# Designing a minibinder for a Campylobacterales helix-turn-helix protein

The target is a helix-turn-helix domain-containing protein from Campylobacterales.

Target sequence, possibly a single domain: MAKLIDMSESSLYQNFKTITSMSPIQFQKKIRLEEAKLMLLNQNIEASEVAFAVGYESPSQFSREYSRMFGMSPKAHAEFLKKEIA

Starting binder: SYEEEAKELYERVVKRLESQKKMYEELKKEGQPISEEDKEKIEEALKEAEEIKEEYKKVPPMSVEGMKLMRKLNELAMKIFEIFKKIIENQ

Structure prediction before any mutation:
Amino acid sequence: MAKLIDMSESSLYQNFKTITSMSPIQFQKKIRLEEAKLMLLNQNIEASEVAFAVGYESPSQFSREYSRMFGMSPKAHAEFLKKEIA
Amino acid sequence: SYEEEAKELYERVVKRLESQKKMYEELKKEGQPISEEDKEKIEEALKEAEEIKEEYKKVPPMSVEGMKLMRKLNELAMKIFEIFKKIIENQ
């Protein structure tokens, strides 16, 4: 009865969501895709190479998830951001 | 600004790791059965996370190198999270 910490699966996910505001998978995806955005913006690097560098096993999966998050393909978004900053 | 977004993400990763460290320490105090292999994995991940946090202080947060360090930190946090799930499943 005197358990100091609730170690259940729901409490693990709730603790994670309280700290990060999203699921573990969504948080990992956000970090991966934010790194990818910076790589594409600051380096002259192919999208497939970026995908592998940030932990995707499939460039096509990377492109789909990147587009879902940012609304543009990796290449198009990089071109857009470079123009907006320049 | 995207610099503020990078710092916010970093703080969330760090806070997550600190929460995981606290939970691990409480599990040990309560005598929860954790395999020696899992203890070693968690402790090694926490040690590596501290090294990465020190490296992060040396780079601009809004840089490819800074985001790479943040990704590595999060990968360590995910490793610990999966071990916690495994511990729960074995109870």

All structures and binding outcomes here are computed predictions, and none has been measured in an experiment.

## The face around target Ile31 and Glu35

Q: Would you expect Met67Ala/Arg71Phe in the starting binder to destabilise the complex?

A: Yes, it is predicted to be less stable. In binder helix 3, Met67 lies against target Glu34, Glu35 and Leu38. Binder Arg71 forms a salt bridge with target Glu35, touches Val54 and hydrogen-bonds to the Ala53 backbone. Alanine has little reach and phenylalanine cannot make those polar bonds, so either could be responsible. The candidate has no reliable pose, and the starting design remains the parent, meaning the best so far.

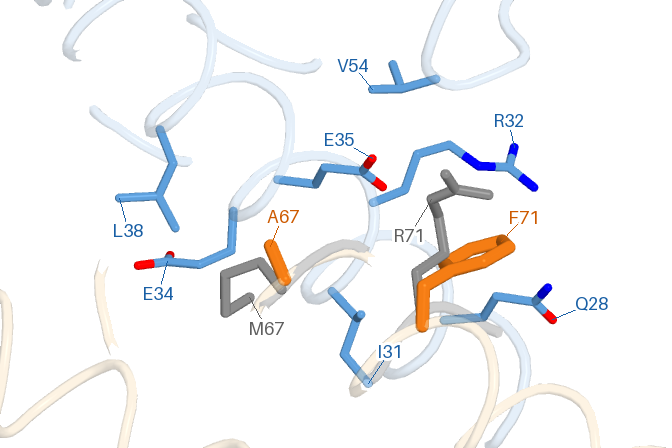
Met67Ala/Arg71Phe near target Glu34, Glu35, Leu38 and Val54, with old side chains gray, new ones orange and target residues blue. The close-ups each come from a single predicted structure, whose polar contacts are dashed; some don't hold up in repeat predictions, and the text doesn't count them.

Q: Claim: Leu9Phe/Met67Phe and the parent are predicted to bind about equally. True or false?

A: False; predicted binding is far worse. Binder Leu9, in helix 1, rests against target Lys30, while binder Met67 fits beside target Glu35 and Leu38. Rigid rings may crowd either spot, though the candidate cannot be placed well enough to tell. Neither substitution is kept.

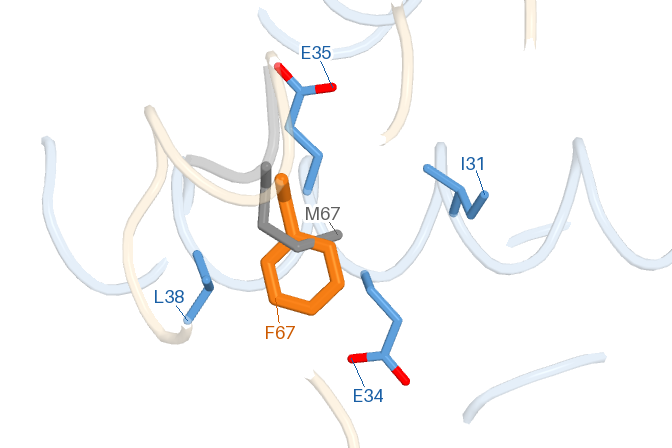
Met67Phe beside target Ile31, Glu34, Glu35 and Leu38.

Q: How does Val64Ile/Met78Lys stack up against the parent on binding?

A: Far behind it in the prediction, so the parent stays. In binder helix 3, Val64 meets target Leu38, Met39 and Gln43, and Met78 covers target Pro24. Isoleucine adds bulk, and lysine brings charge to a nonpolar contact. Either might hurt, and the new pose is uncertain.

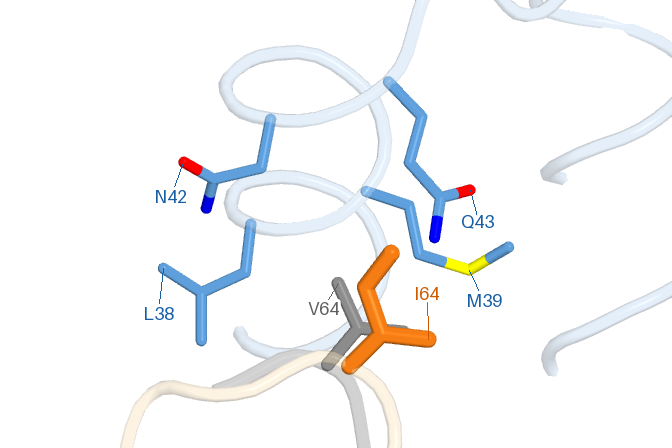
Val64Ile, overlaid on the parent's pose, near target Leu38, Met39, Asn42 and Gln43.

Q: Would you expect Leu9Val to destabilise the complex?

A: Yes, the predicted loss is large, and leucine stays. No dependable pose emerges, but valine is shorter and may not reach target Lys30. Its branching close to the backbone also suits a helix less well.

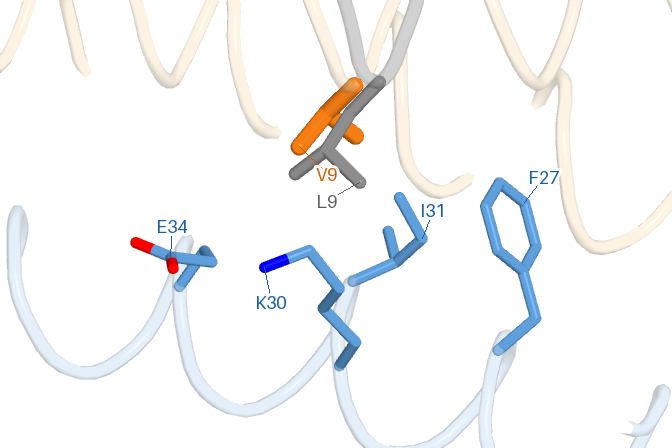
Leu9Val beside target Phe27, Lys30, Ile31 and Glu34.

## The patch at target Met7 and Leu12

Q: Claim: Met23Thr/Phe84Leu leaves predicted binding about the same. True or false?

A: False; it is predicted to bind far worse and is dropped. Binder Met23 in helix 1 and Phe84 in helix 3 converge on target Met7 and Leu12, with Met23 also reaching target Ile5. Smaller side chains plausibly leave this hydrophobic patch poorly covered, although the candidate's own contacts are unresolved.

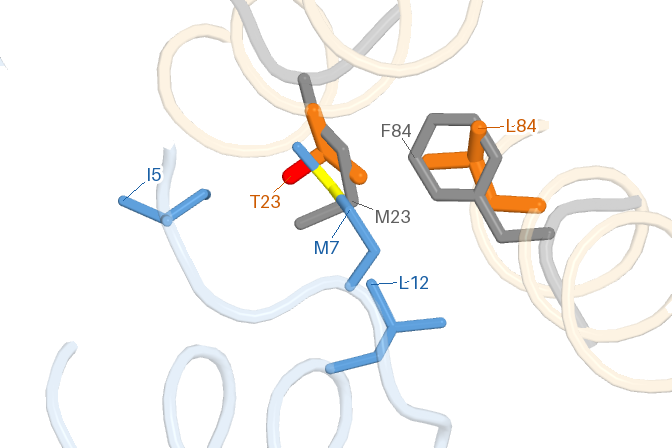
Met23Thr/Phe84Leu near target Ile5, Met7 and Leu12.

## The acidic pair, target Glu34 and Glu35

Q: How does Ser63Gly/Arg71Phe compare with the parent on binding?

A: Far behind, as computed, with no trustworthy pose. Binder Ser63, in a loop, only grazes target Leu38, and glycine could loosen that loop. Phenylalanine again removes the charge that pairs with target Glu35. The effects cannot be separated, and the parent stands.

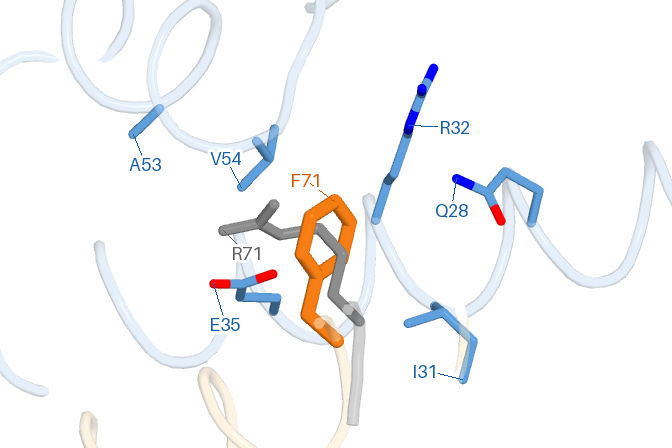
Arg71Phe among target Ile31, Arg32, Glu35, Ala53 and Val54.

Q: Would you expect Arg71Lys to destabilise the complex?

A: Yes, the prediction is much poorer, and arginine is retained. Positive charge alone appears insufficient. The bound arrangement is unclear, but arginine's longer, forked side chain can engage target Glu35 and the Ala53 backbone together, which lysine probably cannot.

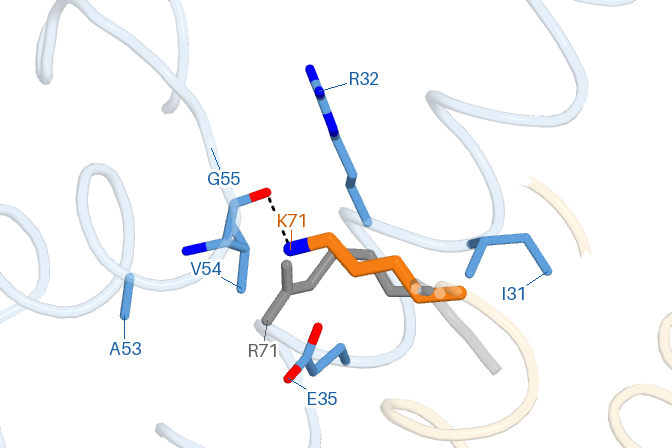
Arg71Lys near target Glu35, Ala53, Val54 and Gly55.

Q: Claim: Ala6Leu/Gln32Val and the parent are predicted to bind about equally. True or false?

A: False; predicted binding is far better, and this candidate becomes the parent. Neither original residue has a consistent target contact. Now Leu6, in binder helix 1, lies against target Glu34, and Val32, in a binder loop, brushes target Leu4. Binder Tyr2 also settles against target Glu34 and hydrogen-bonds to it, while binder Leu9 gains target Ile31. Binder Glu5 no longer puts its negative charge near target Glu34, and binder Met62 leaves target Leu38.

A better fit around Glu34, whose carbon stem offers leucine a surface, may explain the gain, but neither substitution is tested alone.

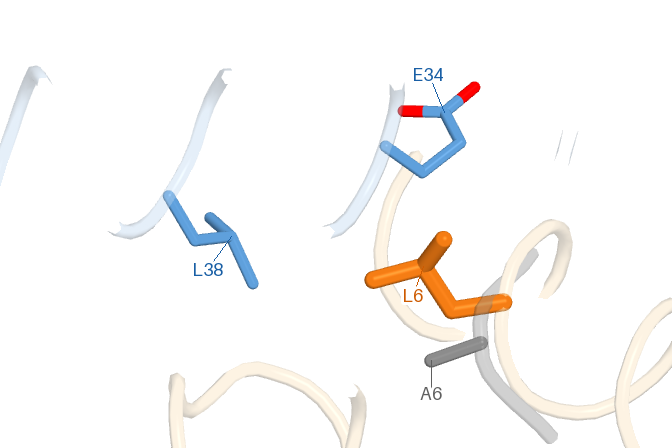
Ala6Leu beside target Glu34 and Leu38.

## The face around target Tyr13 and Phe16

Q: How does Phe81Ile/Phe84Lys stack up against the parent?

A: Far behind on predicted binding, so both rings stay. In binder helix 3, Phe81 sits among target Leu12, Tyr13 and Pro24, and Phe84 covers target Met7 and Leu12. Shrinking one and charging the other probably disrupts this nonpolar cluster, though there is no reliable pose to inspect.

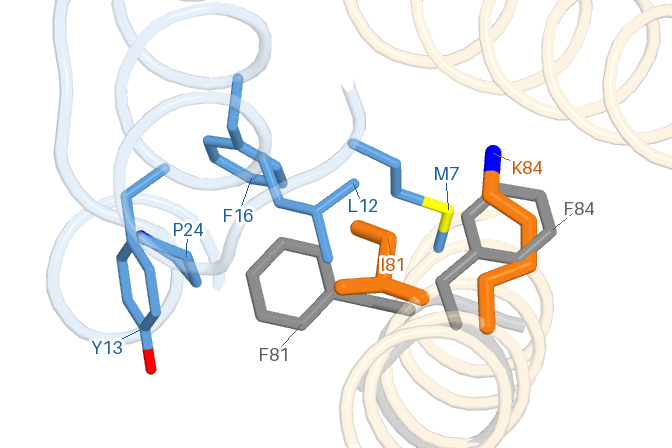
Phe81Ile/Phe84Lys, overlaid on the parent's pose, near target Met7, Leu12, Tyr13 and Pro24.

Q: Would you expect Glu30Gln/Phe81Ile to destabilise the complex?

A: Yes, severely in the prediction, and the pair is discarded. In binder helix 1, Glu30 rests on target Lys3, whereas Gln30 hydrogen-bonds to its backbone. Binder Ile81 keeps target Leu12 and Tyr13 but exchanges Pro24 for Phe16, and binder Arg16 gains target Thr20. Isoleucine may fill the site less well than a flat ring, although the substitution at 30 could contribute.

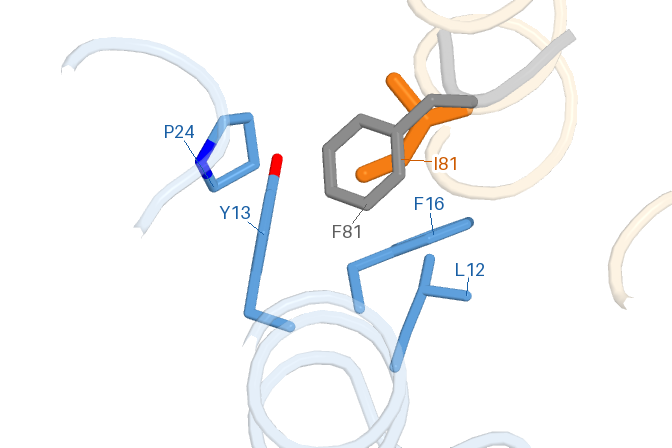
Phe81Ile among target Leu12, Tyr13, Phe16 and Pro24.

## Charged side chains along the binder helices

Q: Claim: Arg71Leu matches the parent in predicted binding. True or false?

A: False; it is modelled as binding far worse and is not kept. Leucine touches target Ile31 and Arg32, giving up the Glu35 salt bridge, the Ala53 hydrogen bond and the Val54 contact. Elsewhere, binder Met78 shifts from target Pro24 to Gln28, and binder Ser19 loses its hydrogen bond to target Asn15. Together with the lysine and phenylalanine candidates, this suggests that the site needs arginine's particular polar geometry.

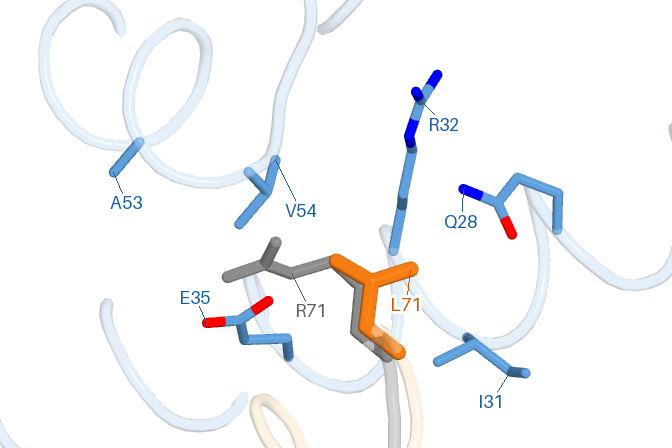
Arg71Leu near target Ile31, Arg32, Glu35, Ala53 and Val54.

Q: How does Val32Met/Lys85Asp fare against the parent?

A: Far behind in computed binding, leaving the parent unchanged. Both original binder residues make only light contact, Val32 with target Leu4 and Lys85, in helix 3, with target Glu9, Leu12 and Tyr13. Aspartate might repel Glu9 or weaken the helix, but with the new pose uncertain, the contacts do not explain so large a drop.

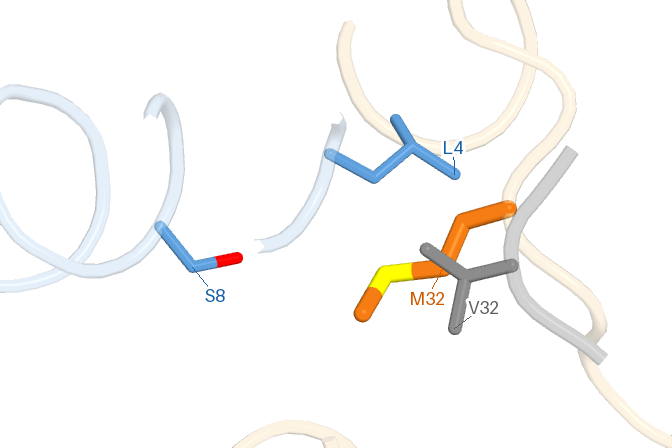
Val32Met near target Leu4 and Ser8.

Q: Would you expect Arg12Val to destabilise the complex?

A: Yes, it is predicted to be much less stable, so arginine stays in binder helix 1. Valine still touches target Thr20 and Phe27 but cannot make arginine's hydrogen bond to the Thr20 backbone. Binder Leu9, Ser19 and Phe81 also lose target Ile31, Asn15 and Pro24, respectively, suggesting that the bond helps seat the whole binder. Target Glu9 gains a salt bridge with binder Lys85 but also a like-charged neighbour in binder Glu89.

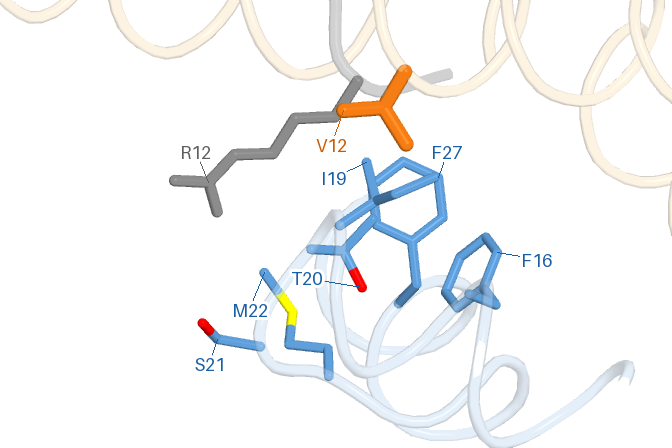
Arg12Val beside target Ile19, Thr20 and Phe27.

## Around target Leu12 and Asn15

Q: Claim: Glu30Ala/Phe81Met and the parent are predicted to bind about equally. True or false?

A: False; predicted binding is worse, and the parent holds. Binder Ala30 loses target Lys3, while binder Met81 keeps target Leu12 and Pro24 but loses Tyr13. Flexible methionine may partly imitate the ring, though the pairing obscures each substitution's share.

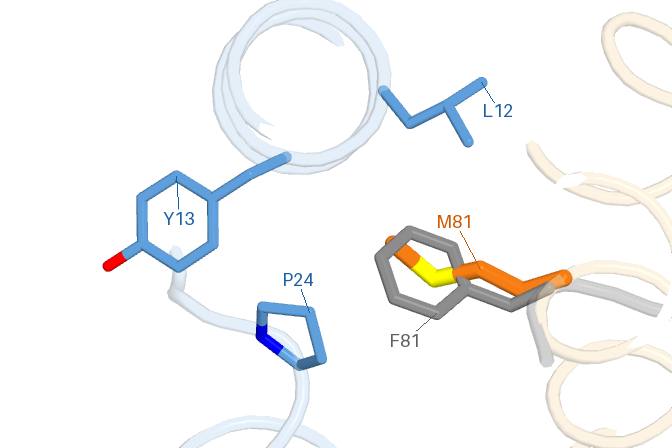
Phe81Met among target Leu12, Tyr13 and Pro24.

Q: How does Ser19Ala/Phe84Met stack up against the parent?

A: Far behind by prediction, and it is set aside. In binder helix 1, Ala19 cannot hydrogen-bond to target Asn15 and merely skims target Ile19. Binder Met84 holds target Leu12 but loses Met7. New contacts, including a salt bridge from binder Glu26 to target Lys3, apparently do not compensate.

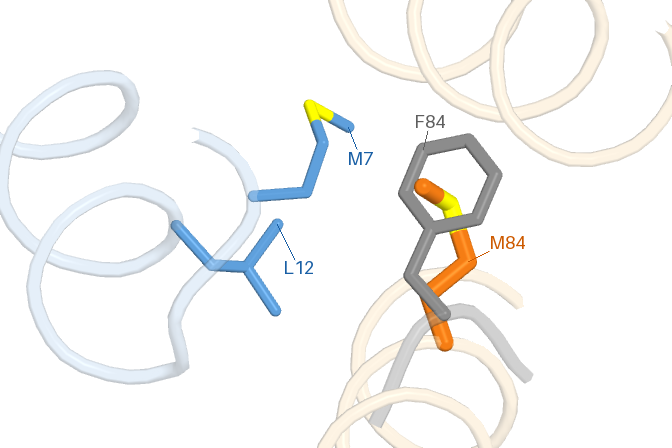
Phe84Met beside target Met7 and Leu12.

## Target Glu35, Glu9 and Ile19

Q: Would you expect Met67Gln/Glu89Arg to destabilise the complex?

A: No, it is predicted to be more stable, and both substitutions pass into the parent. Binder Met67 touches target Ile31, Glu34 and Glu35, whereas Gln67 lies against Glu35 and Leu38, offering similar length with a polar tip. Further along binder helix 3, Glu89 has no lasting contact, but Arg89 forms a salt bridge with target Glu9. Binder Lys85 also settles onto target Glu9 and Tyr13, while binder Glu30 leaves target Lys3. Charge pairing is a plausible reason, though either substitution could supply the gain.

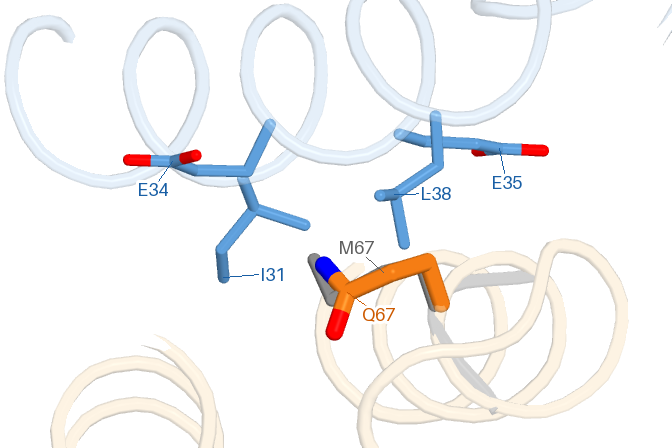
Met67Gln beside target Ile31, Glu34, Glu35 and Leu38.

Q: Claim: Arg16Leu and the parent are predicted to bind about equally. True or false?

A: False; predicted binding is better, and leucine is adopted. In binder helix 1, Arg16 rests on target Phe16, while Leu16 reaches both that ring and target Ile19. Binder Met23 gains target Met7, and binder Met78 gains target Phe16. This nonpolar surface probably suits leucine better than a charged side chain.

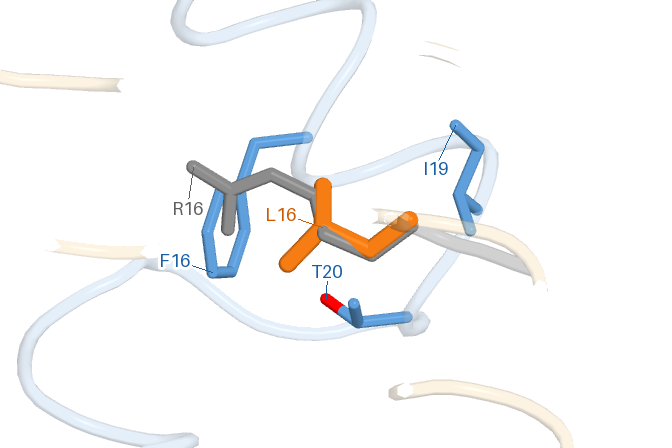
Arg16Leu near target Phe16, Ile19 and Thr20.

## The whole interface

The best design carries Ala6Leu/Arg16Leu/Gln32Val/Met67Gln/Glu89Arg. It is predicted to bind far better than the start, with a confidently modelled interface.

Final binder: SYEEELKELYERVVKLLESQKKMYEELKKEGVPISEEDKEKIEEALKEAEEIKEEYKKVPPMSVEGQKLMRKLNELAMKIFEIFKKIIRNQ

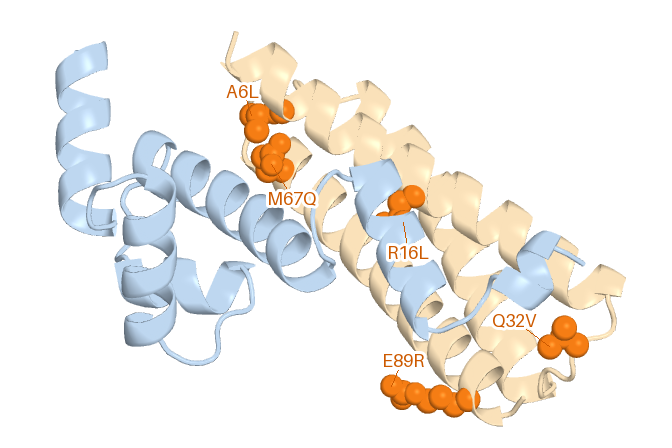
The final complex, with the target pale blue, the binder pale orange and side chains that differ from the start as orange spheres.

The predictions favor a binder that lays helices 1 and 3 across the target's hydrophobic surface and pins them with polar bonds. Single substitutions give the clearest evidence: binder Arg71 for target Glu35 and the Ala53 backbone, Arg12 for the target Thr20 backbone, Leu9 against target Phe27, Lys30 and Ile31, and Leu16 against target Phe16 and Ile19.

Paired substitutions suggest, less certainly, large nonpolar side chains at binder Met23, Met78, Phe81 and Phe84, spanning target Met7, Leu12, Tyr13, Phe16 and Pro24, with binder Ser19 bonding to target Asn15. The favored pairs put binder Leu6 on target Glu34, Val32 on Leu4, Gln67 beside Glu35 and Arg89 opposite Glu9.

The predictions argue against replacing binder Arg71, even with lysine, and against valine at binder positions 9 or 12. More tentatively, they disfavor shrinking or charging the hydrophobic cluster, alanine or a ring at binder position 67, and acidic side chains facing target Glu9.